# Exploring a nanobody interface with an archaeal DUF211 protein

The target is a DUF211 domain-containing protein, or possibly one domain of it, from an unclassified member of Candidatus Bathyarchaeota.

Target sequence: MVKKGIRHIVLDVLKPHQPGLPEFAEYICELKEVNRADVSLIEMDERTDSLKVVIDGNSVNFENLKEHISKIGAVIHSVDQVIVEEYPSRQQ

Starting nanobody: QVQLQESGGGLVQAGGSLRLSCAASGQTDSIDAMGWFRQAPGKEREFVALIYLERGSTYYADSVQGRFTISRDNAETTVYLQMNSLKPEDTAVYYCAAEADDDYGRSALFQYWGQGTQVTVSS

Predicted complex (target, then binder):
């Protein structure tokens, strides 16, 4: 069975100052479908960090990702790029 | 089908310590993560700490980093929040929360919540 899913997604995320960038990247990778999280600080104000978040994975579910990020108080401000690929569903 | 029971709240002077406990019962084998949230009067509920039970990974809010420690009992589905160096701004109702994986192994929002325990820090 061939499965289509998000392989690559770029997000603009607003998060509290904690967890910091290393911990936040690790937190994103707690999702089993995420293979890589590249997190860059764009702007910092008194209460929030604005981040560019680049996620690579196998068949990433956007609603699941959004819920995961929201658990610790971060929000997705925008989705800036999405790449969807076709996969054999049982290979990875 | 998960029930959460908090304990350990109370009144403490600034600089002091408290330890909160949260015991989970019911279908606890499905619990992926447990955590603590708090709500002060007139404010929205905010994240405090989270632990992923299998990996042991922990995450903390900025306001509590270095002062609070979340941990678990390996033998039981119980998590603890050790709160040190307490400040008056830590005064809130503290809620234990748990999330379970769905039928497809994906994380969901915290589905289960305790009733809350009051922590009051006097100056």
């Amino acid at each position: 069975m061939v499965k289509k899913g998000i392989r690559h997604i770029v997000l603009d995320v607003l998060k509290p100052h904690q967890p910091g960038l290393p911990e936040f990247a690790e937190y994103i990778c707690e999702l089993k479908e995420v293979n890589r999280a590249d997190v860059s600080l764009i702007e910092m104000d008194e209460r929030t960090d604005s981040l560019k978040v680049v996620i690579d994975g196998n068949s990433v579910n956007f609603e699941n990702l959004k819920e995961h990020i929201s658990k610790i108080g971060a929000v997705i401000h925008s989705v800036d790029q999405v790449i969807v690929e076709e996969y054999p569903s049982r290979q990875q | 089908q998960v029930q959460l029971q908090e304990s350990g709240g109370g009144l403490v002077q600034a600089g002091g310590s408290l330890r909160l406990s949260c015991a989970a019962s019911g279908q606890t084998d499905s619990i992926d993560a447990m955590g603590w949230f708090r709500q002060a009067p007139g404010k929205e509920r905010e994240f405090v700490a989270l632990i992923y039970l299998e990996r042991g990974s922990t995450y903390y809010a900025d306001s509590v980093q270095g002062r609070f420690t979340i941990s678990r009992d390996n033998a039981e589905t119980t998590v603890y929040l050790q709160m040190n160096s307490l400040k008056p701004e830590d005064t809130a109702v503290y809620y234990c929360a748990a999330e379970a994986d769905d039928d497809y192994g994906r994380s969901a929002l915290f589905q289960y919540w305790g009733q809350g325990t009051q922590v009051t820090v006097s100056s």

The site spans two helical stretches of the target, one bearing Tyr27 and Glu30, the other Asn64, Glu67, His68, Lys71 and Ile72, along with loop residues such as Gln18 and Lys32. Numbering runs sequentially along each chain, not by an antibody scheme.

All structures and outcomes here are computed predictions, not laboratory measurements. Every replacement is in the nanobody, and each trial is compared with the reference, the best design so far.

## Trial 1: leucine for Tyr52, isoleucine for Tyr59

Leucine goes in place of Tyr52 and isoleucine in place of Tyr59. Both CDR2 rings lie against target Tyr27 and Glu30, and Tyr59 also hydrogen-bonds to Glu30. The variant ranks far worse, with no reliable binding mode. Aliphatic side chains offer neither a flat face nor a hydroxyl, and either loss could matter.

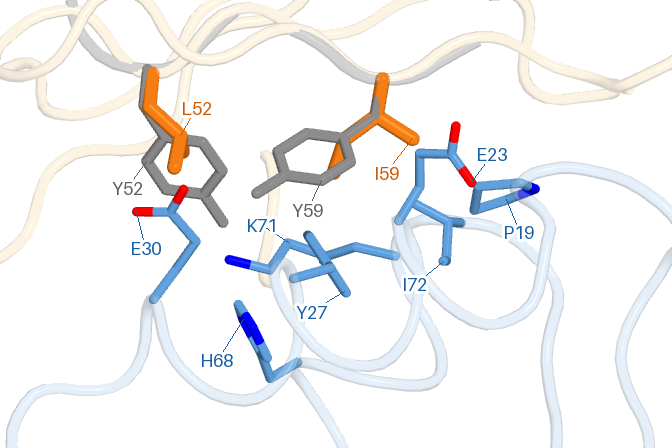
Leu52 and Ile59 overlaid on the reference pose near target Tyr27 and Glu30, with old side chains gray, new ones orange and target residues blue. Dashes in these pictures mark polar contacts in a single prediction; the text follows the consensus of the predictions, so the two can differ.

## Trial 2: histidine for Ser57, asparagine for Tyr59

Ser57 and Tyr59, both hydrogen-bonded to target Glu30, become histidine and asparagine. The pair is predicted to be strongly deleterious, and the pose is uncertain. Both newcomers can donate hydrogen bonds, but probably not from the positions the hydroxyls occupied.

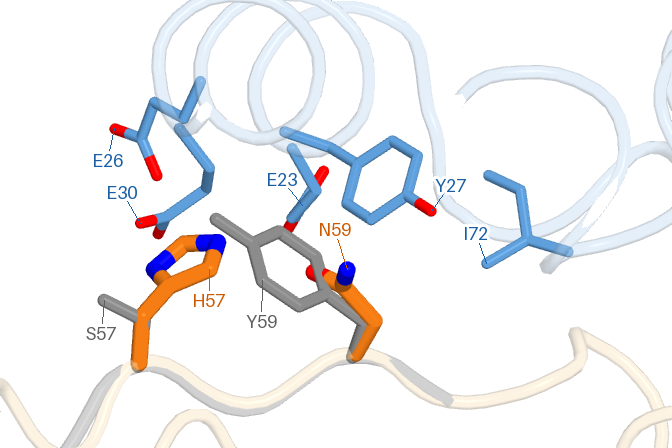
His57 and Asn59 overlaid on the reference pose near target Tyr27 and Glu30.

## Trial 3: phenylalanine for Tyr52, valine for Ser107

Phenylalanine takes the place of Tyr52, which rests on target Tyr27 and Glu30. Valine replaces CDR3's Ser107, which grazes target Leu31, Asn64 and Glu67. This design ranks worse and cannot be placed with confidence. Each replacement removes a hydroxyl, so the cost may come from either.

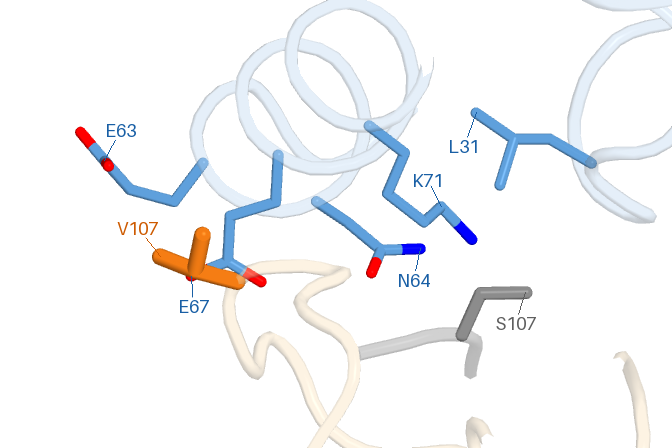
Val107 overlaid on the reference pose near target Leu31, Asn64 and Glu67.

## Trial 4: methionine for Leu50, arginine for Tyr52

Methionine replaces Leu50, in light contact with target Tyr27, and arginine replaces Tyr52, which covers Tyr27 and Glu30. The result is predicted to destabilize the complex greatly, leaving no dependable pose. Arginine could in principle pair with Glu30, but it may substitute poorly for a ring and would bring positive charge near target Lys71.

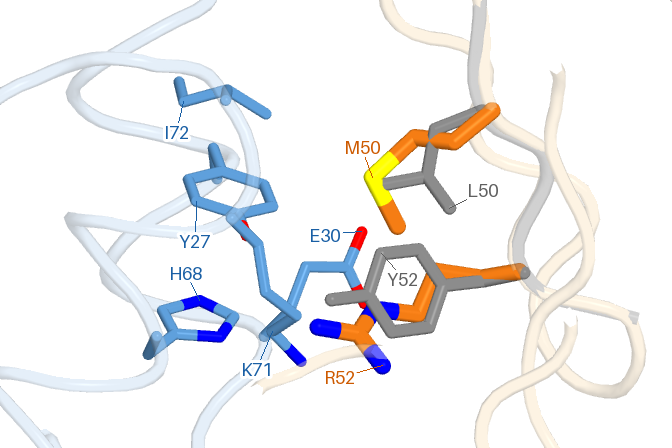
Met50 and Arg52 overlaid on the reference pose near target Tyr27, Glu30 and Lys71.

## Trial 5: lysine for Asp32, glycine for Ala108

Lysine goes in place of CDR1's Asp32, which has no consistent partner, and glycine in place of Ala108, which brushes target Glu67 and Lys71. The variant ranks better and becomes the reference.

The new lysine just reaches target Glu30, while Gly108 forms a backbone-to-backbone hydrogen bond with target His68. Losing the methyl group may let CDR3 approach the helix, and removing an acid near Glu30 may also help.

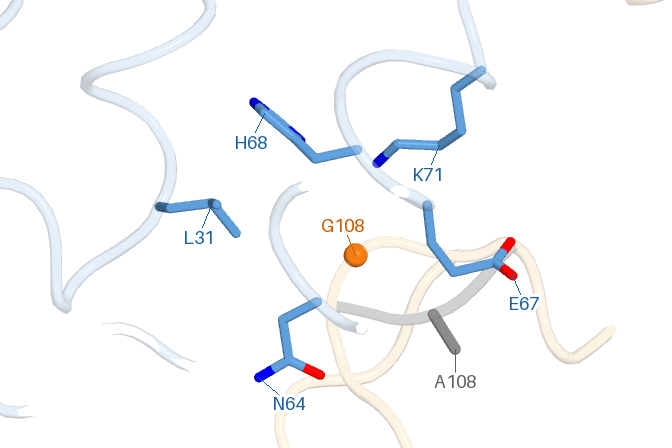
Glycine in place of Ala108, beside target Glu67, His68 and Lys71.

## Trial 6: phenylalanine for Tyr52, alanine for Ser107

In the new reference, Tyr52 hydrogen-bonds to target Lys71 besides contacting Tyr27 and Glu30, and the backbone of Ser107 bonds to target Asn64. They become phenylalanine and alanine, respectively, a change predicted to be harmful.

Phe52 keeps the packing but cannot bond to Lys71, and Ala107 only skims Asn64. The lost hydrogen bonds are a plausible cause, though their shares cannot be separated.

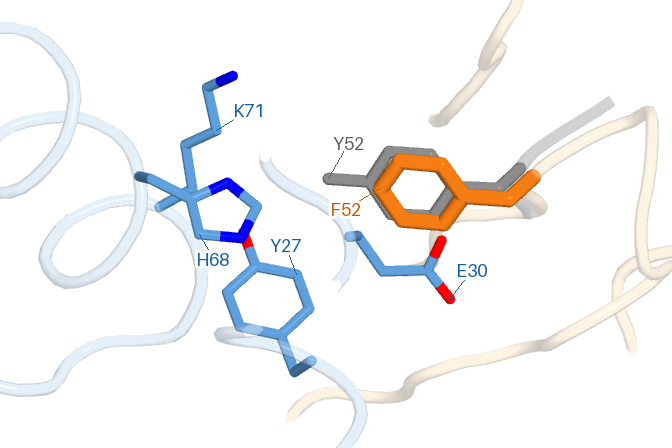
Phenylalanine in place of Tyr52, beside target Tyr27, Glu30 and Lys71.

## Trial 7: threonine for Leu50, valine for Arg106

Threonine replaces Leu50, now nestled against target Tyr27, and valine replaces Arg106, which grazes target Asn64. The pair is predicted to be neutral, so the reference stays.

Neither new residue keeps a steady contact. The nanobody also loses Phe47's packing on Ile72, Tyr52's on Tyr27 and Ser57's bond to Glu30, while Ser107 gains a bond to the backbone of target Lys32. The contacts do not explain why so much loss is tolerated.

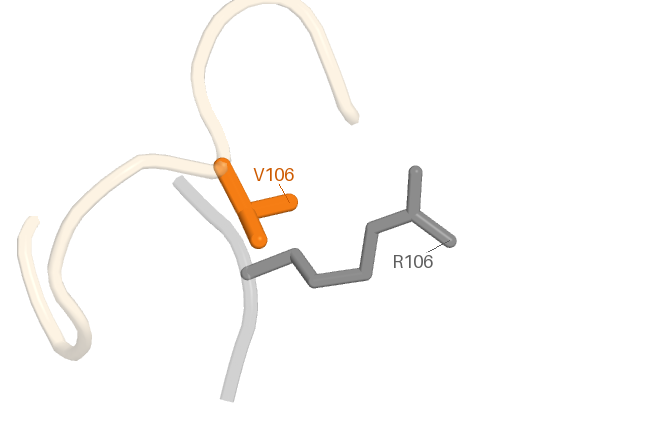
Valine in place of Arg106, with the old binder overlaid on the new pose and no target residue close enough to draw.

## Trial 8: proline for Arg106, leucine for Phe110

Proline goes in place of Arg106, at the fringe of target Asn64, and leucine in place of Phe110, which leans on target Lys71. Together they are predicted to be beneficial, and both enter the reference.

Pro106 and Leu110 touch the same partners as their predecessors, so the contacts offer no explanation. Leucine may simply fit better along the lysine's hydrocarbon stem.

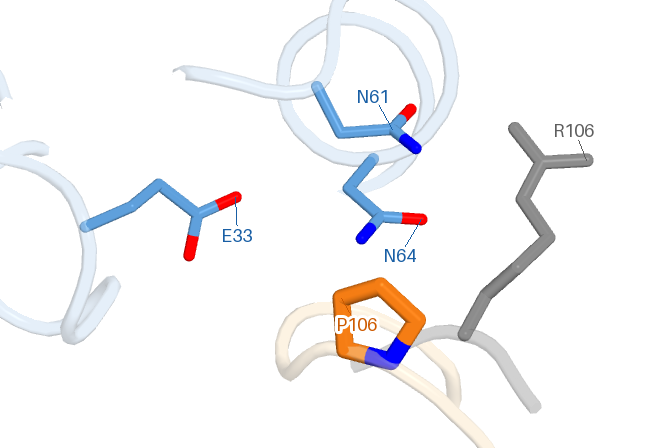
Proline in place of Arg106 near target Glu33 and Asn64, with the old binder overlaid on the new pose.

## Trial 9: aspartate for Tyr52, leucine for Ser107

Aspartate replaces Tyr52, the partner of target Tyr27, Glu30 and Lys71. Leucine replaces Ser107, which lies lightly against target Leu31, Lys32, Glu33 and Asn64. The design ranks far worse, without a trustworthy pose. Aspartate gives up the ring and puts an acid beside Glu30, while leucine may crowd the target's loop.

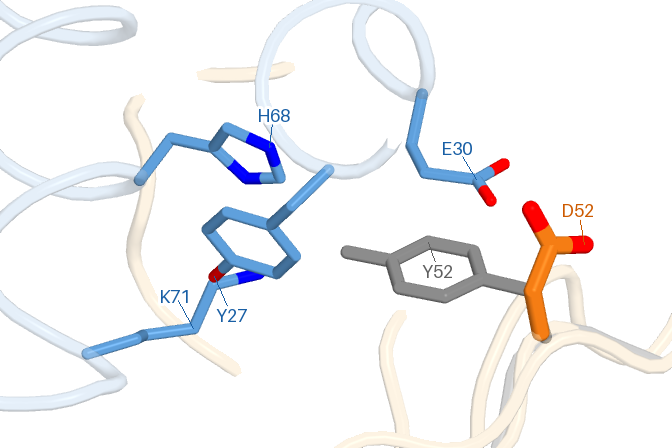
Asp52 overlaid on the reference pose near target Tyr27, Glu30 and Lys71.

## Trial 10: arginine for Lys32, aspartate for Leu110

The nanobody's Lys32, hydrogen-bonded to the backbone of target Glu30, becomes arginine, and Leu110, resting on target Lys71, becomes aspartate. The change is predicted to be harmless but brings no gain, and is not kept.

Arg32 retains the backbone bond and adds packing against target Lys32. Asp110 finds no steady partner despite its complementary charge, and Gly108 loses a backbone bond to Lys71. Gains and losses may cancel.

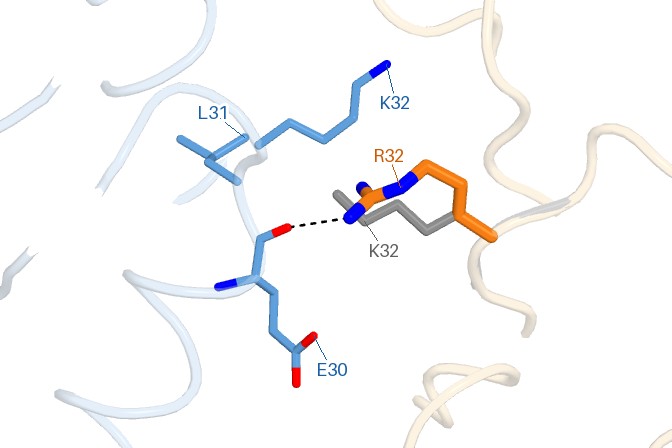
Arginine in place of the nanobody's Lys32, beside target Glu30, Leu31 and Lys32.

## Trial 11: arginine for Glu99, glutamate for Asp101

Arginine takes the place of Glu99 and glutamate that of Asp101, two CDR3 acids that form salt bridges with target Lys71 and Lys32, respectively. The variant is predicted to be very harmful, and no convincing pose emerges. Reversing the charge opposite Lys71 is the likelier cause, although lengthening the other acid could also misalign its bridge.

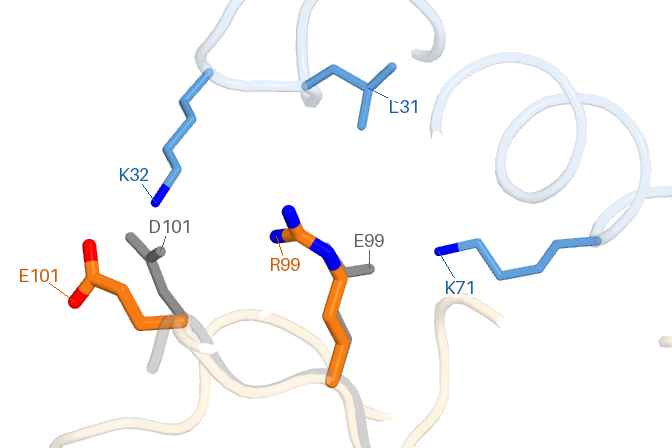
Arg99 and Glu101 overlaid on the reference pose near target Lys32 and Lys71.

## Trial 12: glutamine for Arg55, asparagine for Gly108

Glutamine replaces Arg55, salt-bridged to target Glu30, and asparagine replaces Gly108, whose backbone bonds to target Lys71. This pair ranks far worse and leaves the docking unresolved. Neutral glutamine cannot form the salt bridge, and asparagine probably needs more room than the helix allows.

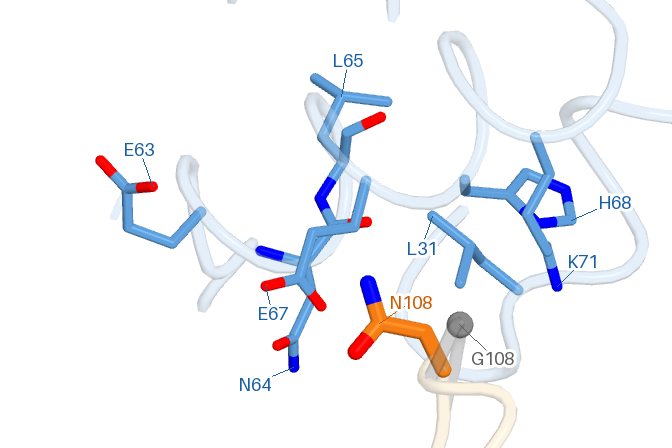
Asn108 overlaid on the reference pose near target Asn64, Glu67, His68 and Lys71.

## Trial 13: tryptophan for Lys32, arginine for Pro106

Tryptophan goes in place of the nanobody's Lys32, which bonds to the backbone of target Glu30, and arginine returns in place of Pro106, which grazes target Asn64. The pair is predicted to stabilize the complex and is carried forward.

Trp32 trades the backbone bond for packing against target Lys32, and Arg106 now hydrogen-bonds to Asn64. A broad indole ring suits a lysine's long side chain, but either new contact could account for the gain.

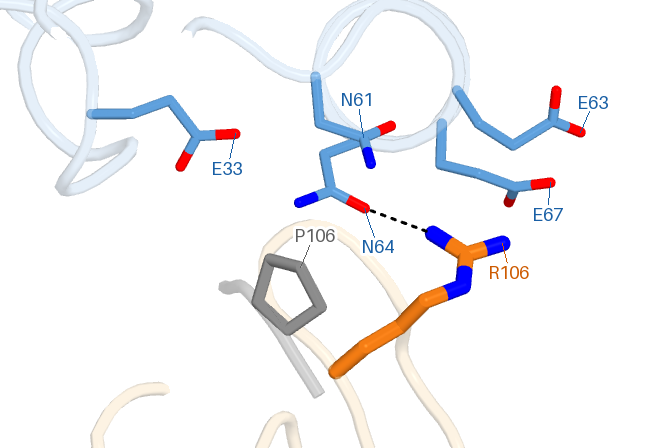
Arginine in place of Pro106, near target Glu33, Asn64 and Glu67.

## Trial 14: proline for Arg106, phenylalanine for Leu110

Arg106, bonded to target Asn64, becomes proline again, and Leu110, against target Lys71, reverts to phenylalanine. The design ranks far worse.

Pro106 only brushes target Glu33 and Asn64. Phe110 still meets Lys71, but Tyr52 loses its bond to that lysine, while framework Asp62 gains contact with target Pro16. Since proline was part of the gain in trial 8, the bulkier ring at 110 is a reasonable suspect, alongside the lost Asn64 bond.

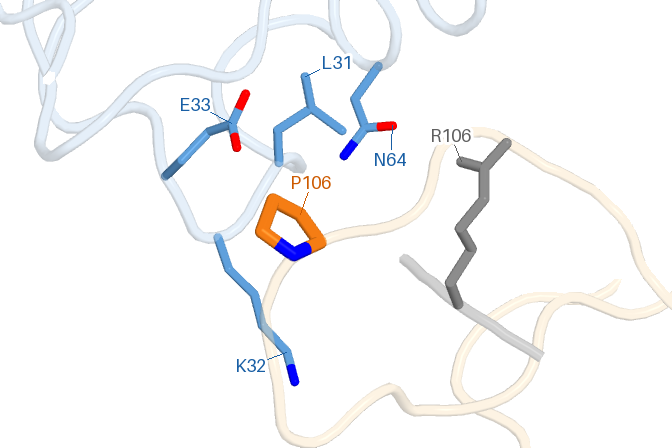
Proline in place of Arg106 near target Glu33 and Asn64, with the old binder overlaid on the new pose.

## Trial 15: phenylalanine for Leu50, arginine for Ser107

Phenylalanine replaces Leu50, which sits against target Tyr27, and arginine replaces Ser107, lightly touching target Asn64 and the loop from Leu31 to Glu33. The prediction is a strongly deleterious change.

Phe50 leaves Tyr27 and only grazes Lys71, which framework Phe37 now contacts. Arg107 presses against target Lys32, bringing like charges together. Repulsion and a shifted interface probably both contribute.

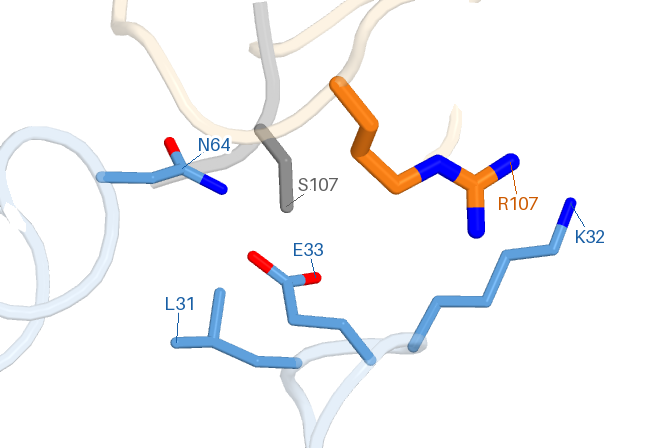
Arginine in place of Ser107, beside target Lys32, Glu33 and Asn64.

## Trial 16: serine for Gly108, tyrosine for Leu110

Serine goes in place of Gly108, which skims target Leu31 and the helix from Asn64 to Lys71, and tyrosine in place of Leu110, on Lys71. The variant ranks far worse.

Ser108 has no lasting contact. Tyr110 packs against and hydrogen-bonds to Lys71, and Leu109 gains contact with target Asn64 and Glu67. However, Leu50 and Tyr52 both leave Tyr27, and Tyr52 loses its Lys71 bond. The added bulk in CDR3 seems to displace CDR2.

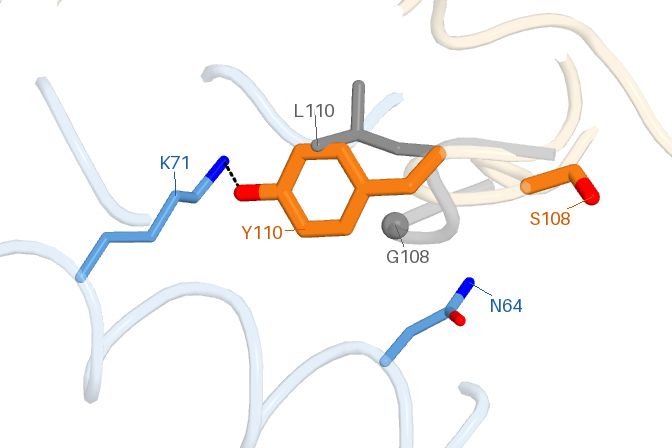
Ser108 and Tyr110 near target Asn64 and Lys71, with the old binder overlaid on the new pose.

## Trial 17: proline for Tyr59, threonine for Ser107

Proline replaces Tyr59, which covers target Glu23, Tyr27 and Glu30 and hydrogen-bonds to Glu30 and the Tyr27 backbone. Threonine replaces Ser107, loosely touching target Asn64 and the Leu31 to Glu33 loop. The pair is predicted to destabilize the complex severely, with no credible pose. Proline lacks tyrosine's reach and hydroxyl and may distort the strand, making it the likelier cause.

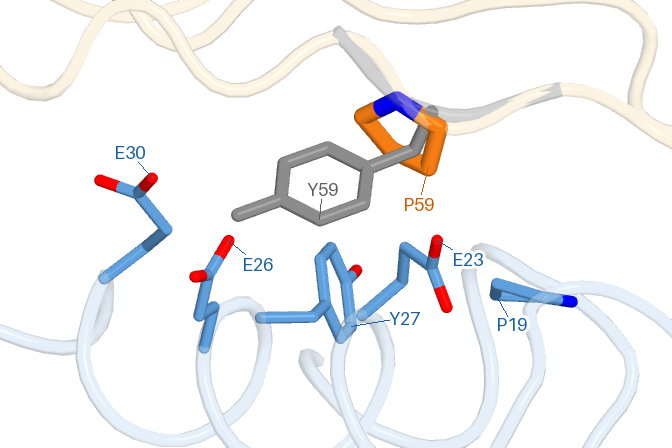
Pro59 overlaid on the reference pose near target Glu23, Tyr27 and Glu30.

## Trial 18: phenylalanine for Leu50, lysine for Arg55

Leu50, against target Tyr27, becomes phenylalanine, and Arg55, salt-bridged to target Glu30, becomes lysine. The design ranks far worse.

Lys55 keeps the charge but hardly reaches Glu30. Tyr52 loses Tyr27, and Arg106 loses Asn64. As in trial 15, Phe50 grazes Lys71 and Phe37 moves against it, suggesting that a ring at 50 shifts the interface.

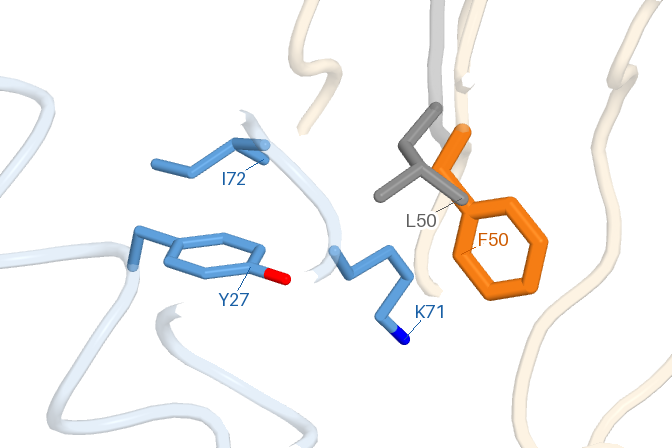
Phenylalanine in place of Leu50, near target Tyr27, Lys71 and Ile72.

## The resulting design

The overall best comes from trial 13. It ranks far better than the start, with a confidently predicted interface, and carries tryptophan in place of Asp32, glycine in place of Ala108 and leucine in place of Phe110.

Final nanobody: QVQLQESGGGLVQAGGSLRLSCAASGQTDSIWAMGWFRQAPGKEREFVALIYLERGSTYYADSVQGRFTISRDNAETTVYLQMNSLKPEDTAVYYCAAEADDDYGRSGLLQYWGQGTQVTVSS

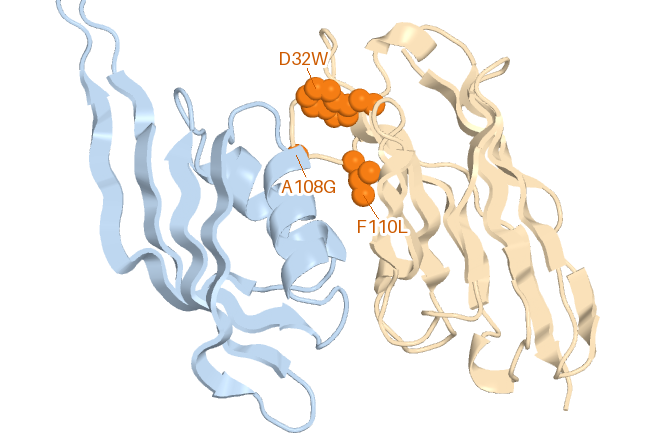
The final complex, with the target pale blue, the nanobody pale orange and side chains that differ from the start as orange spheres.

## What this target wants from a binder

Because every trial pairs two replacements, preferences at single positions are inferences. Around target Tyr27 and Glu30, the predictions favor tyrosines at nanobody positions 52 and 59, supplying both rings and hydroxyls, supported by Leu50, Ser57 and the salt bridge from Arg55. Framework Phe47 and Asp62 extend the interface to target Ile72 and Gln18.

Each of the target's two lysines is best met in these models by an acid plus a nonpolar surface: Glu99 and Leu110 for Lys71, which also bonds to Tyr52, and Asp101 and Trp32 for Lys32. Near target Asn64, the favored arrangement is Arg106, a small serine at 107 and glycine at 108.

The predictions argue against replacing either CDR2 tyrosine, placing rings at 50 or 110, adding a side chain at 108, or putting positive charge at 99 or 107, opposite the target's lysines.